Side-chain changes in a nanobody against HlyU

The target was the transcriptional activator HlyU from Gammaproteobacteria, possibly a single domain of it: MLGKWFKSLLGGSSSDDGSASGQGGPADTAATIEYQGFSIEAAPIPEGGQFRTAGFISGDNDGESKRIQFIRADTTGDRDSAIEHSLAKGKQIVDEQGKALLKRDYL

The starting nanobody, numbered sequentially along its chain rather than by an antibody scheme, was: DVQLQESGGGLVQAGGSLRLSCAASGSLLSMEEVGWWRQAPGKEREFVARIDKSGSIRLADSVKGRFTISIDSAENTLALQMNRLKPEDTAVYYCFAIDGEPYWGQGTQVTVSS

Modelled complex:
Amino acid sequence: MLGKWFKSLLGGSSSDDGSASGQGGPADTAATIEYQGFSIEAAPIPEGGQFRTAGFISGDNDGESKRIQFIRADTTGDRDSAIEHSLAKGKQIVDEQGKALLKRDYL
Amino acid sequence: DVQLQESGGGLVQAGGSLRLSCAASGSLLSMEEVGWWRQAPGKEREFVARIDKSGSIRLADSVKGRFTISIDSAENTLALQMNRLKPEDTAVYYCFAIDGEPYWGQGTQVTVSS
């Protein structure tokens, strides 16, 4: 559900400069890694001078491509640290849930 | 597993006020974070306001001075007082909580007519 939202905004809002200039969520993607057969994107969310740990995990669920957002409460003032924290959290989610994560709307 | 339910949305004229409420099945004071996000048509869901576990409040720049976020611990409800509303505030407003993982309400529509 949440991943579908961001995907829809990313794919559908080519005319909106503020939040969907054809780049939506991927414009906010700062780094991408491959891990255990998943793609993990670090996409920290800026919040008033802080960056929230967040990103996406993508994988294939029986031929259907899925891209699901994870969001955490942790913030940091350093964007590069937020990127590292987001990738680390993505790996942890994959380690804990494996393929079952692809059946969820939120991470 | 946390259940969140918003109420208080509706149609209001520009310059008006609305108060949103969110009832929760778990203790809001025990969450890592509780807050509000909103989504306008054709746009990405965006942050509005939150209270963290220490009681620290953060508001989006676009709503500072107009919106106030609070917890009523006796009722276990999260509120968003929205004053001096603008047409740009038109969106579905979502109650949001984090307790290990994120939880979202179903959303309540706020429409500000000019």

All structures and changes in binding described here were computational predictions, and none was measured in the lab.

The first trial made the change P102L in the nanobody's CDR3. Taken on its own, it appeared to strongly disfavor predicted binding. P102 had rested against L107 in a target loop, whereas the leucine variant could not be placed on the target with confidence. Leucine is hydrophobic too, but it reaches farther and lacks the ring that restrains proline's backbone, so either shape or flexibility may have mattered. The starting design remained the reference, the best design so far.

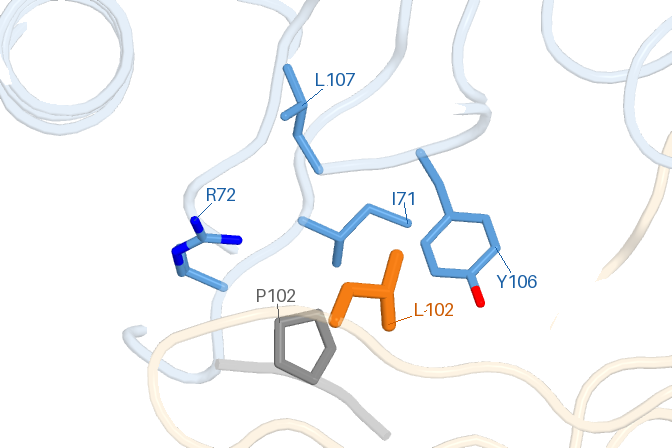
P102L near target I71, R72, Y106 and L107, with the old side chain in gray, the new one in orange and target residues in blue. These views use one predicted model apiece and draw its polar contacts as dashes; some don't hold up in repeat predictions, and the text doesn't count them.

Engineered into the reference together, E32D, R58S and G100A loosened predicted binding greatly. In CDR1, E32 had only grazed target A73. In CDR2, R58 had formed a salt bridge with target E47 and lain against Q50, while in CDR3, G100 had made a backbone hydrogen bond to target R72. Serine has neither arginine's charge nor its reach, a plausible cost, but the variant had no reliable pose and the three effects could not be separated.

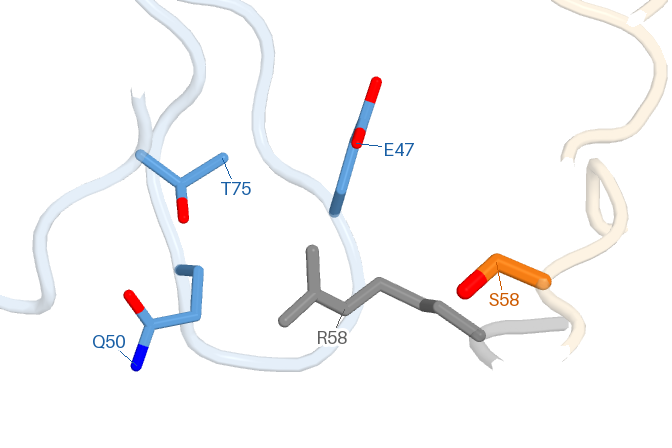
R58S with target E47, Q50 and T75.

The next trial combined E33A, R58Y and P102G, and the prediction could be summed up as much worse. E33, in CDR1, had formed a salt bridge with R52 on a target strand. The changes thus removed the charges behind two salt bridges, along with the proline ring that had met target L107. No dependable pose emerged to show which loss mattered most.

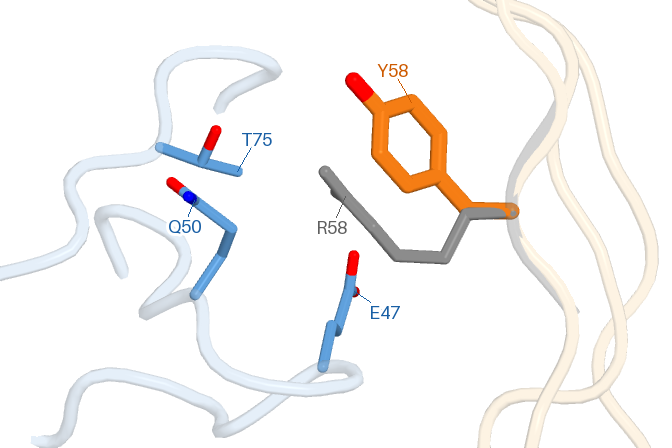
R58Y laid onto the reference pose, with target E47, Q50 and T75.

Adding I98W to the nanobody was expected to make binding far weaker. I98, in CDR3, had nestled against target I71, R72 and A73, where a strand gives way to a loop. With tryptophan, the model found no convincing arrangement of the complex. Its broad, rigid rings were probably too bulky for a space that isoleucine already filled.

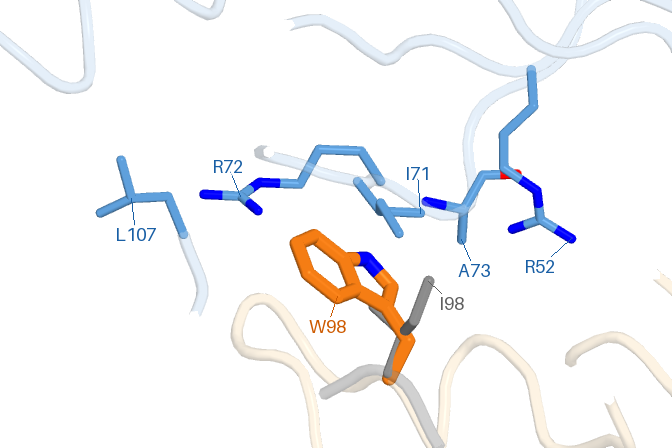
I98W laid onto the reference pose, with target R52, I71, R72, A73 and L107.

On its own, F96M appeared to favor binding in the prediction. F96, at the base of CDR3, had just brushed target R52 and I71, and methionine made no lasting contact at all. However, the pose shifted, and framework residue E44 no longer sat near the like-charged D28 of the target. A slimmer, more flexible side chain may have let the nanobody settle more comfortably, making the benefit indirect. F96M was carried forward in the new reference.

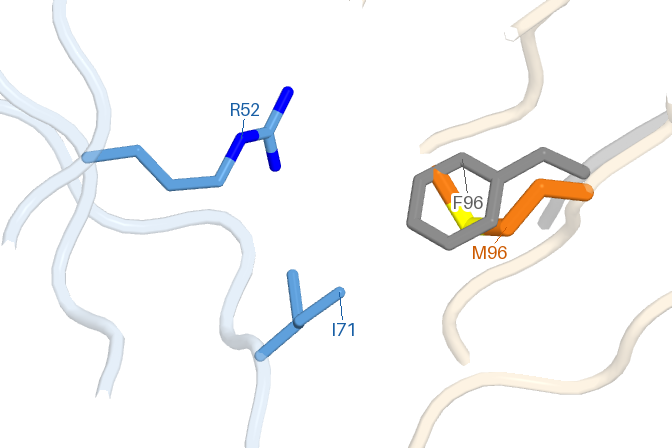
F96M with target R52 and I71.

Engineered into this reference, G100K loosened predicted binding. The backbone hydrogen bond from G100 to target R72 gave way to a glancing contact. Glycine permits close approaches and backbone angles that other residues tolerate poorly, which may be what that bond required. The change was not kept.

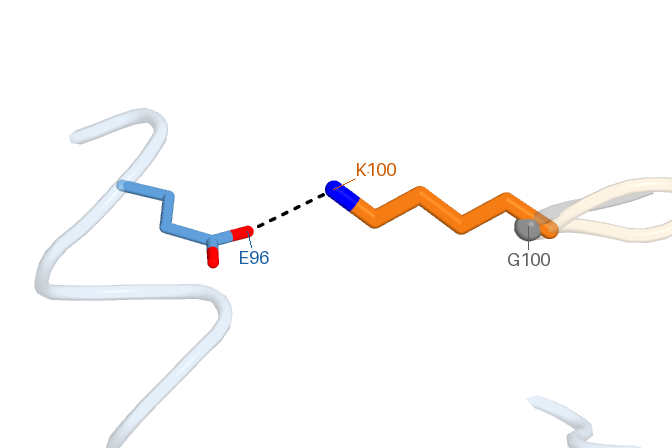
G100K with target E96.

For G100V, the prediction in a word was worse. Valine also lost the hydrogen bond and hardly reached target R72, and a new salt bridge between nanobody E44 and target R67 did not make up the difference. Because a long charged residue and a short hydrophobic one had the same effect, the likely problem was having a side chain here at all.

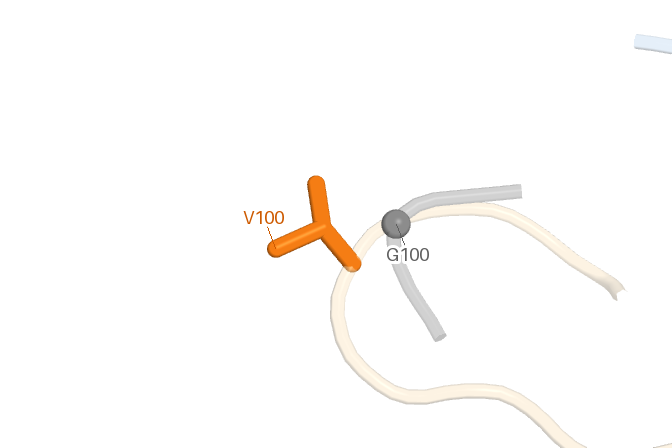
G100V, with no target residue near enough to be drawn.

Adding P102Y was expected to make binding much weaker. Proline had fitted against target L107, while the tyrosine variant yielded no trustworthy pose. As with leucine, a longer side chain had replaced a compact ring, suggesting that extra surface was little use here unless it had the right shape.

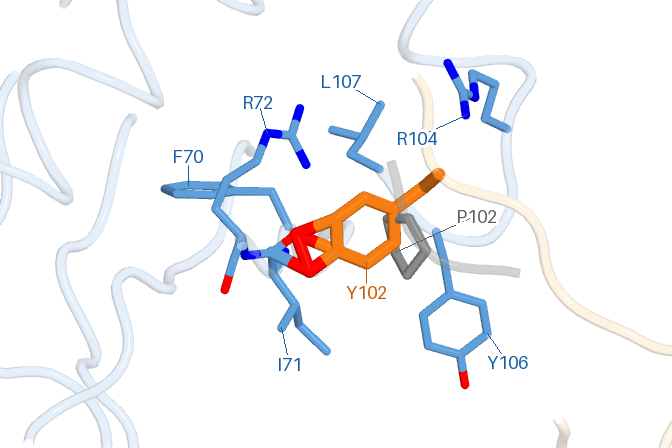
P102Y with target F70, I71, R72, R104, Y106 and L107.

Taken together, R50L, I98W and E101L appeared to strongly disfavor predicted binding. Nanobody R50, in CDR2, had sat near the like-charged target R52, so leucine might have relieved some repulsion. But E101, in CDR3, gave up the charge that paired with target R104, and tryptophan replaced the isoleucine lying against target R72 and A73. The complex could not be modelled confidently. Since I98W alone had been very damaging earlier, the trial said little about either leucine.

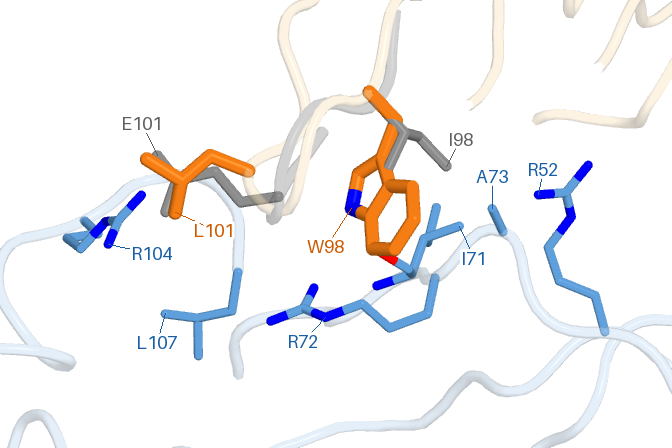
I98W and E101L laid onto the reference pose, with target R52, I71, R72, A73, R104 and L107.

Engineered into the reference as a set, E33L, R58A and I98V greatly loosened computed binding. Leucine could not reproduce E33's salt bridge with target R52. Alanine removed most of the side chain that now lay along target E47 and Q50, and valine shortened the one against target R72 and A73. With no reliable pose, the loss could not be assigned to any one change.

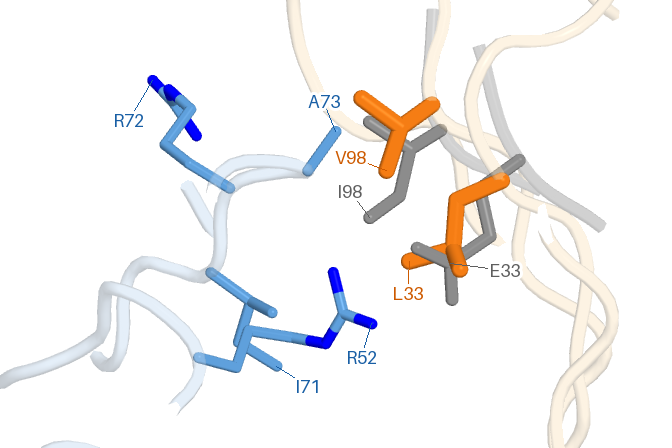
I98V and E33L with target R52, I71, R72 and A73.

The prediction for P102A could be summed up as far worse. This variant did keep a pose, but alanine only skimmed target I71, Y106 and L107, where proline had sat firmly against L107. Excess bulk could not explain this result. The position seemed to need enough nonpolar surface, suitably shaped, and the loss of proline's stiffness may also have contributed.

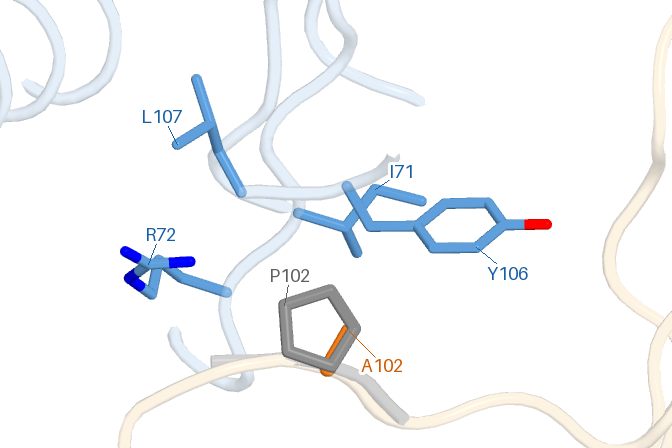
P102A with target I71, R72, Y106 and L107.

Adding I57T, R58A and E101F was expected to make binding weaker. Position 57, in CDR2, had no stable target contact before or after, and alanine at 58 lost the contacts with target E47 and Q50. Phenylalanine at 101 exchanged the salt bridge to target R104 for nonpolar contact with L107. The pose shifted, and nanobody R50 gained a salt bridge with target E47. An aromatic ring could evidently find a partner from position 101, but its own effect was unknown and the combination was not kept.

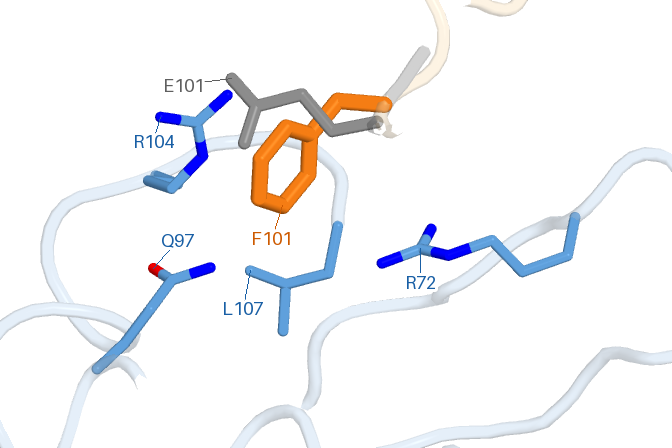
E101F with target R72, Q97, R104 and L107.

Taken alone, I98M appeared to be about neutral for predicted binding. Methionine kept the contacts with target R72 and A73 and also reached I71. Elsewhere, nanobody E32 settled against target A73, while nanobody E44 met target F56 and formed a salt bridge with R67. These additions brought no clear gain, so the reference kept I98. Unlike tryptophan, a flexible chain of roughly isoleucine's size seemed to fit.

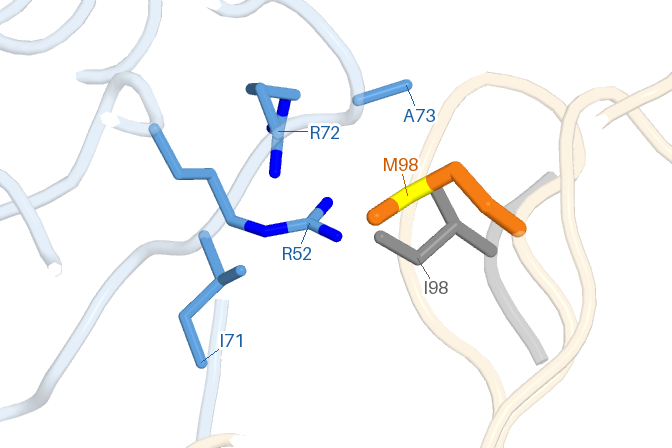
I98M with target R52, I71, R72 and A73.

Engineered into the reference by itself, E33L sharply loosened predicted binding, and no confident complex was obtained. This isolated a change previously seen only in company. Glutamate had paired with the positive charge of target R52, whereas leucine offers neither charge nor side-chain hydrogen bonds. That salt bridge was probably one of the anchors of the interface.

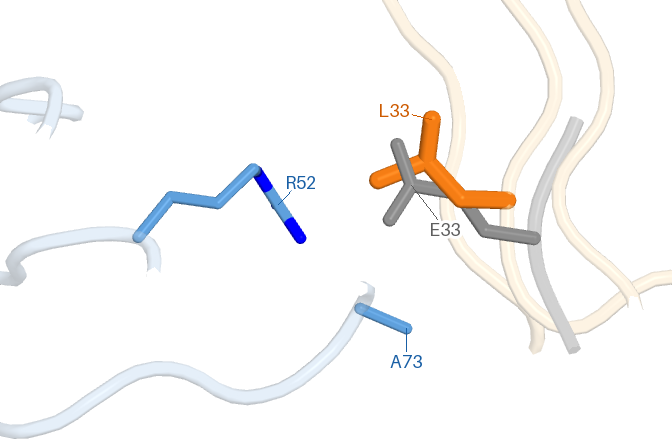
E33L with target R52 and A73.

For E32G, E33D and G100I together, the predicted verdict was much worse. E32 had made only a faint contact with target A73. Aspartate at 33 kept the negative charge but was one carbon shorter, perhaps too short for target R52, and isoleucine replaced the glycine that hydrogen-bonded to target R72. The variant lacked a dependable pose. Given the earlier results at position 100, aspartate could not be singled out.

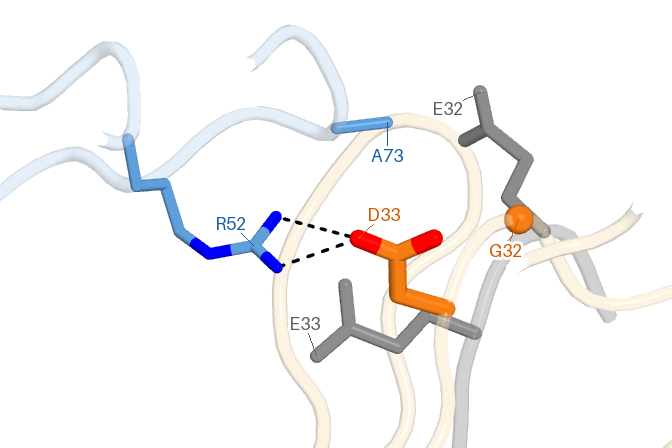
E33D and E32G with target R52 and A73.

Adding R58A, G100I and E101Y was expected to make binding far weaker. The original residues had respectively lain against target E47 and Q50, hydrogen-bonded to target R72, and formed a salt bridge with target R104. All three were disturbed at once, and the model could not settle on a pose. Any merit of tyrosine at 101 could have been hidden by the other two changes.

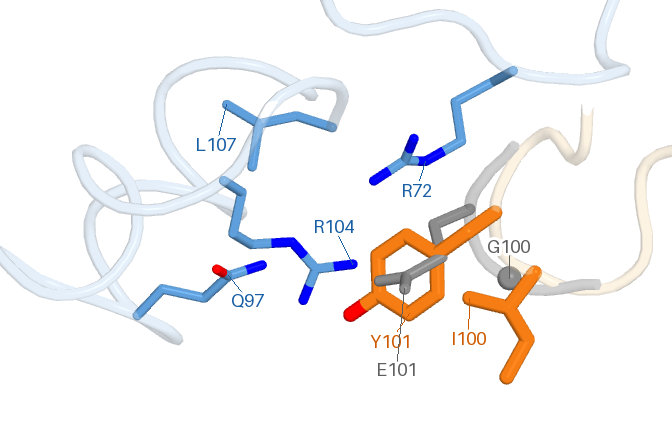
E101Y and G100I with target R72, Q97, R104 and L107.

Taken on its own, S54G appeared to favor predicted binding. Neither serine nor glycine at this CDR2 position held a steady contact with the target, but nearby residues gained some. Nanobody R50 and R58 both formed salt bridges with target E47, and R50 also hydrogen-bonded to the backbone of target A73. Glycine may have let the loop adopt a shape that presented both arginines better. S54G joined F96M in the reference.

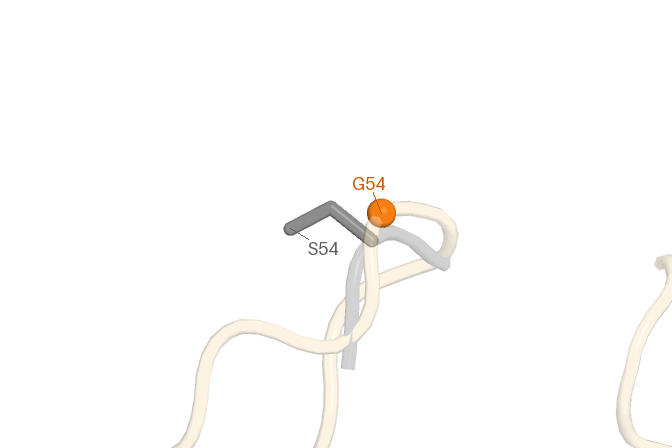
S54G, with no target residue near enough to be drawn.

Engineered into that reference, R58F greatly loosened predicted binding. Arginine had lain along target E47 and Q50 and paired with the charge of E47, while phenylalanine made no persistent contact. The hydrogen bond from nanobody R50 to target A73 disappeared too. This polar patch seemed to call for a long, positively charged side chain, consistent with the poorer results of the combinations containing serine, tyrosine or alanine at 58.

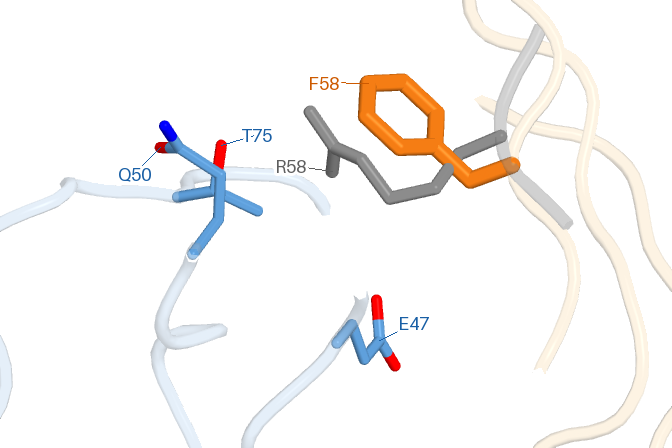
R58F with target E47, Q50 and T75.

For L29S, E101W and P102I together, the prediction in a word was better. Position 29, in CDR1, made no stable target contact as either residue. Tryptophan at 101 gave up the salt bridge but spread across target I93 and Q97 in a helix and R104 and L107 in a loop. Isoleucine at 102 lay against target I71, where proline had met L107. The two may have worked as a pair, with tryptophan covering L107 and freeing its neighbor to sit elsewhere, which could explain why proline was replaceable here. None of the three was tried alone, so the credit belonged to the set, and all were carried forward.

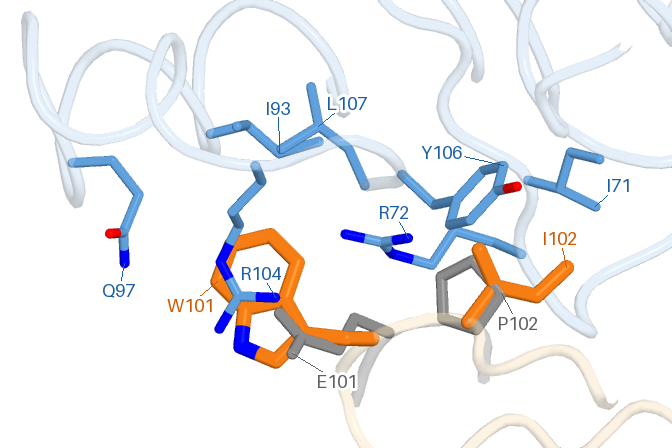
E101W and P102I with the earlier nanobody laid onto the new pose, beside target I71, R72, I93, Q97, R104, Y106 and L107.

That was the last trial, and it gave the best design overall. With L29S, S54G, F96M, E101W and P102I, the nanobody had a confidently modelled interface and was predicted to bind far better than the starting design. Its sequence was: DVQLQESGGGLVQAGGSLRLSCAASGSLSSMEEVGWWRQAPGKEREFVARIDKGGSIRLADSVKGRFTISIDSAENTLALQMNRLKPEDTAVYYCMAIDGWIYWGQGTQVTVSS

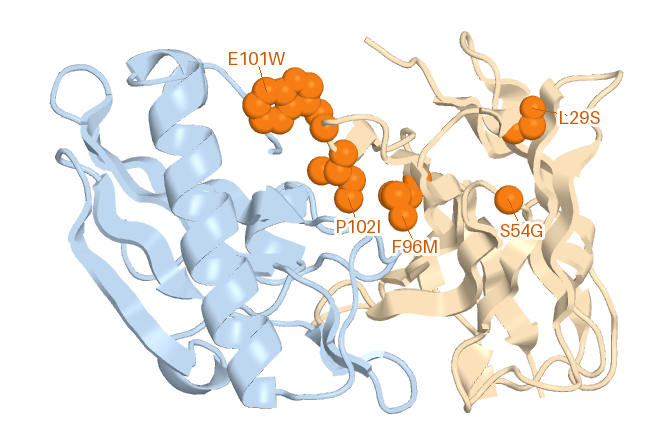
The whole final complex, with the target in pale blue, the nanobody in pale orange and side chains that differ from the start as orange spheres.

Against this target, the predictions favored complementary charges along the strands: glutamate at nanobody position 33 for target R52, and arginines at 50 and 58 for target E47. Nanobody R50 also bonded to the backbone of target A73, although it remained near the like-charged R52. The framework supplied aromatic contacts that no trial tested, with W37 on target I45 and R52, F47 on target E47, and W104 on target Y106.

In CDR3, the predictions favored a medium-sized hydrophobic residue at 98, isoleucine or methionine, against target I71, R72 and A73, and glycine at 100 for the backbone bond to R72. Tryptophan at 101 and isoleucine at 102, introduced along with L29S, covered the largely nonpolar surface of target I71, I93, Q97, R104 and L107. Glycine at 54 and methionine at 96 appeared to help indirectly. The changes to avoid, on these predictions, were removing the charge at 33 or 58, putting tryptophan at 98, adding a side chain at 100, and replacing P102 alone with leucine, tyrosine or alanine.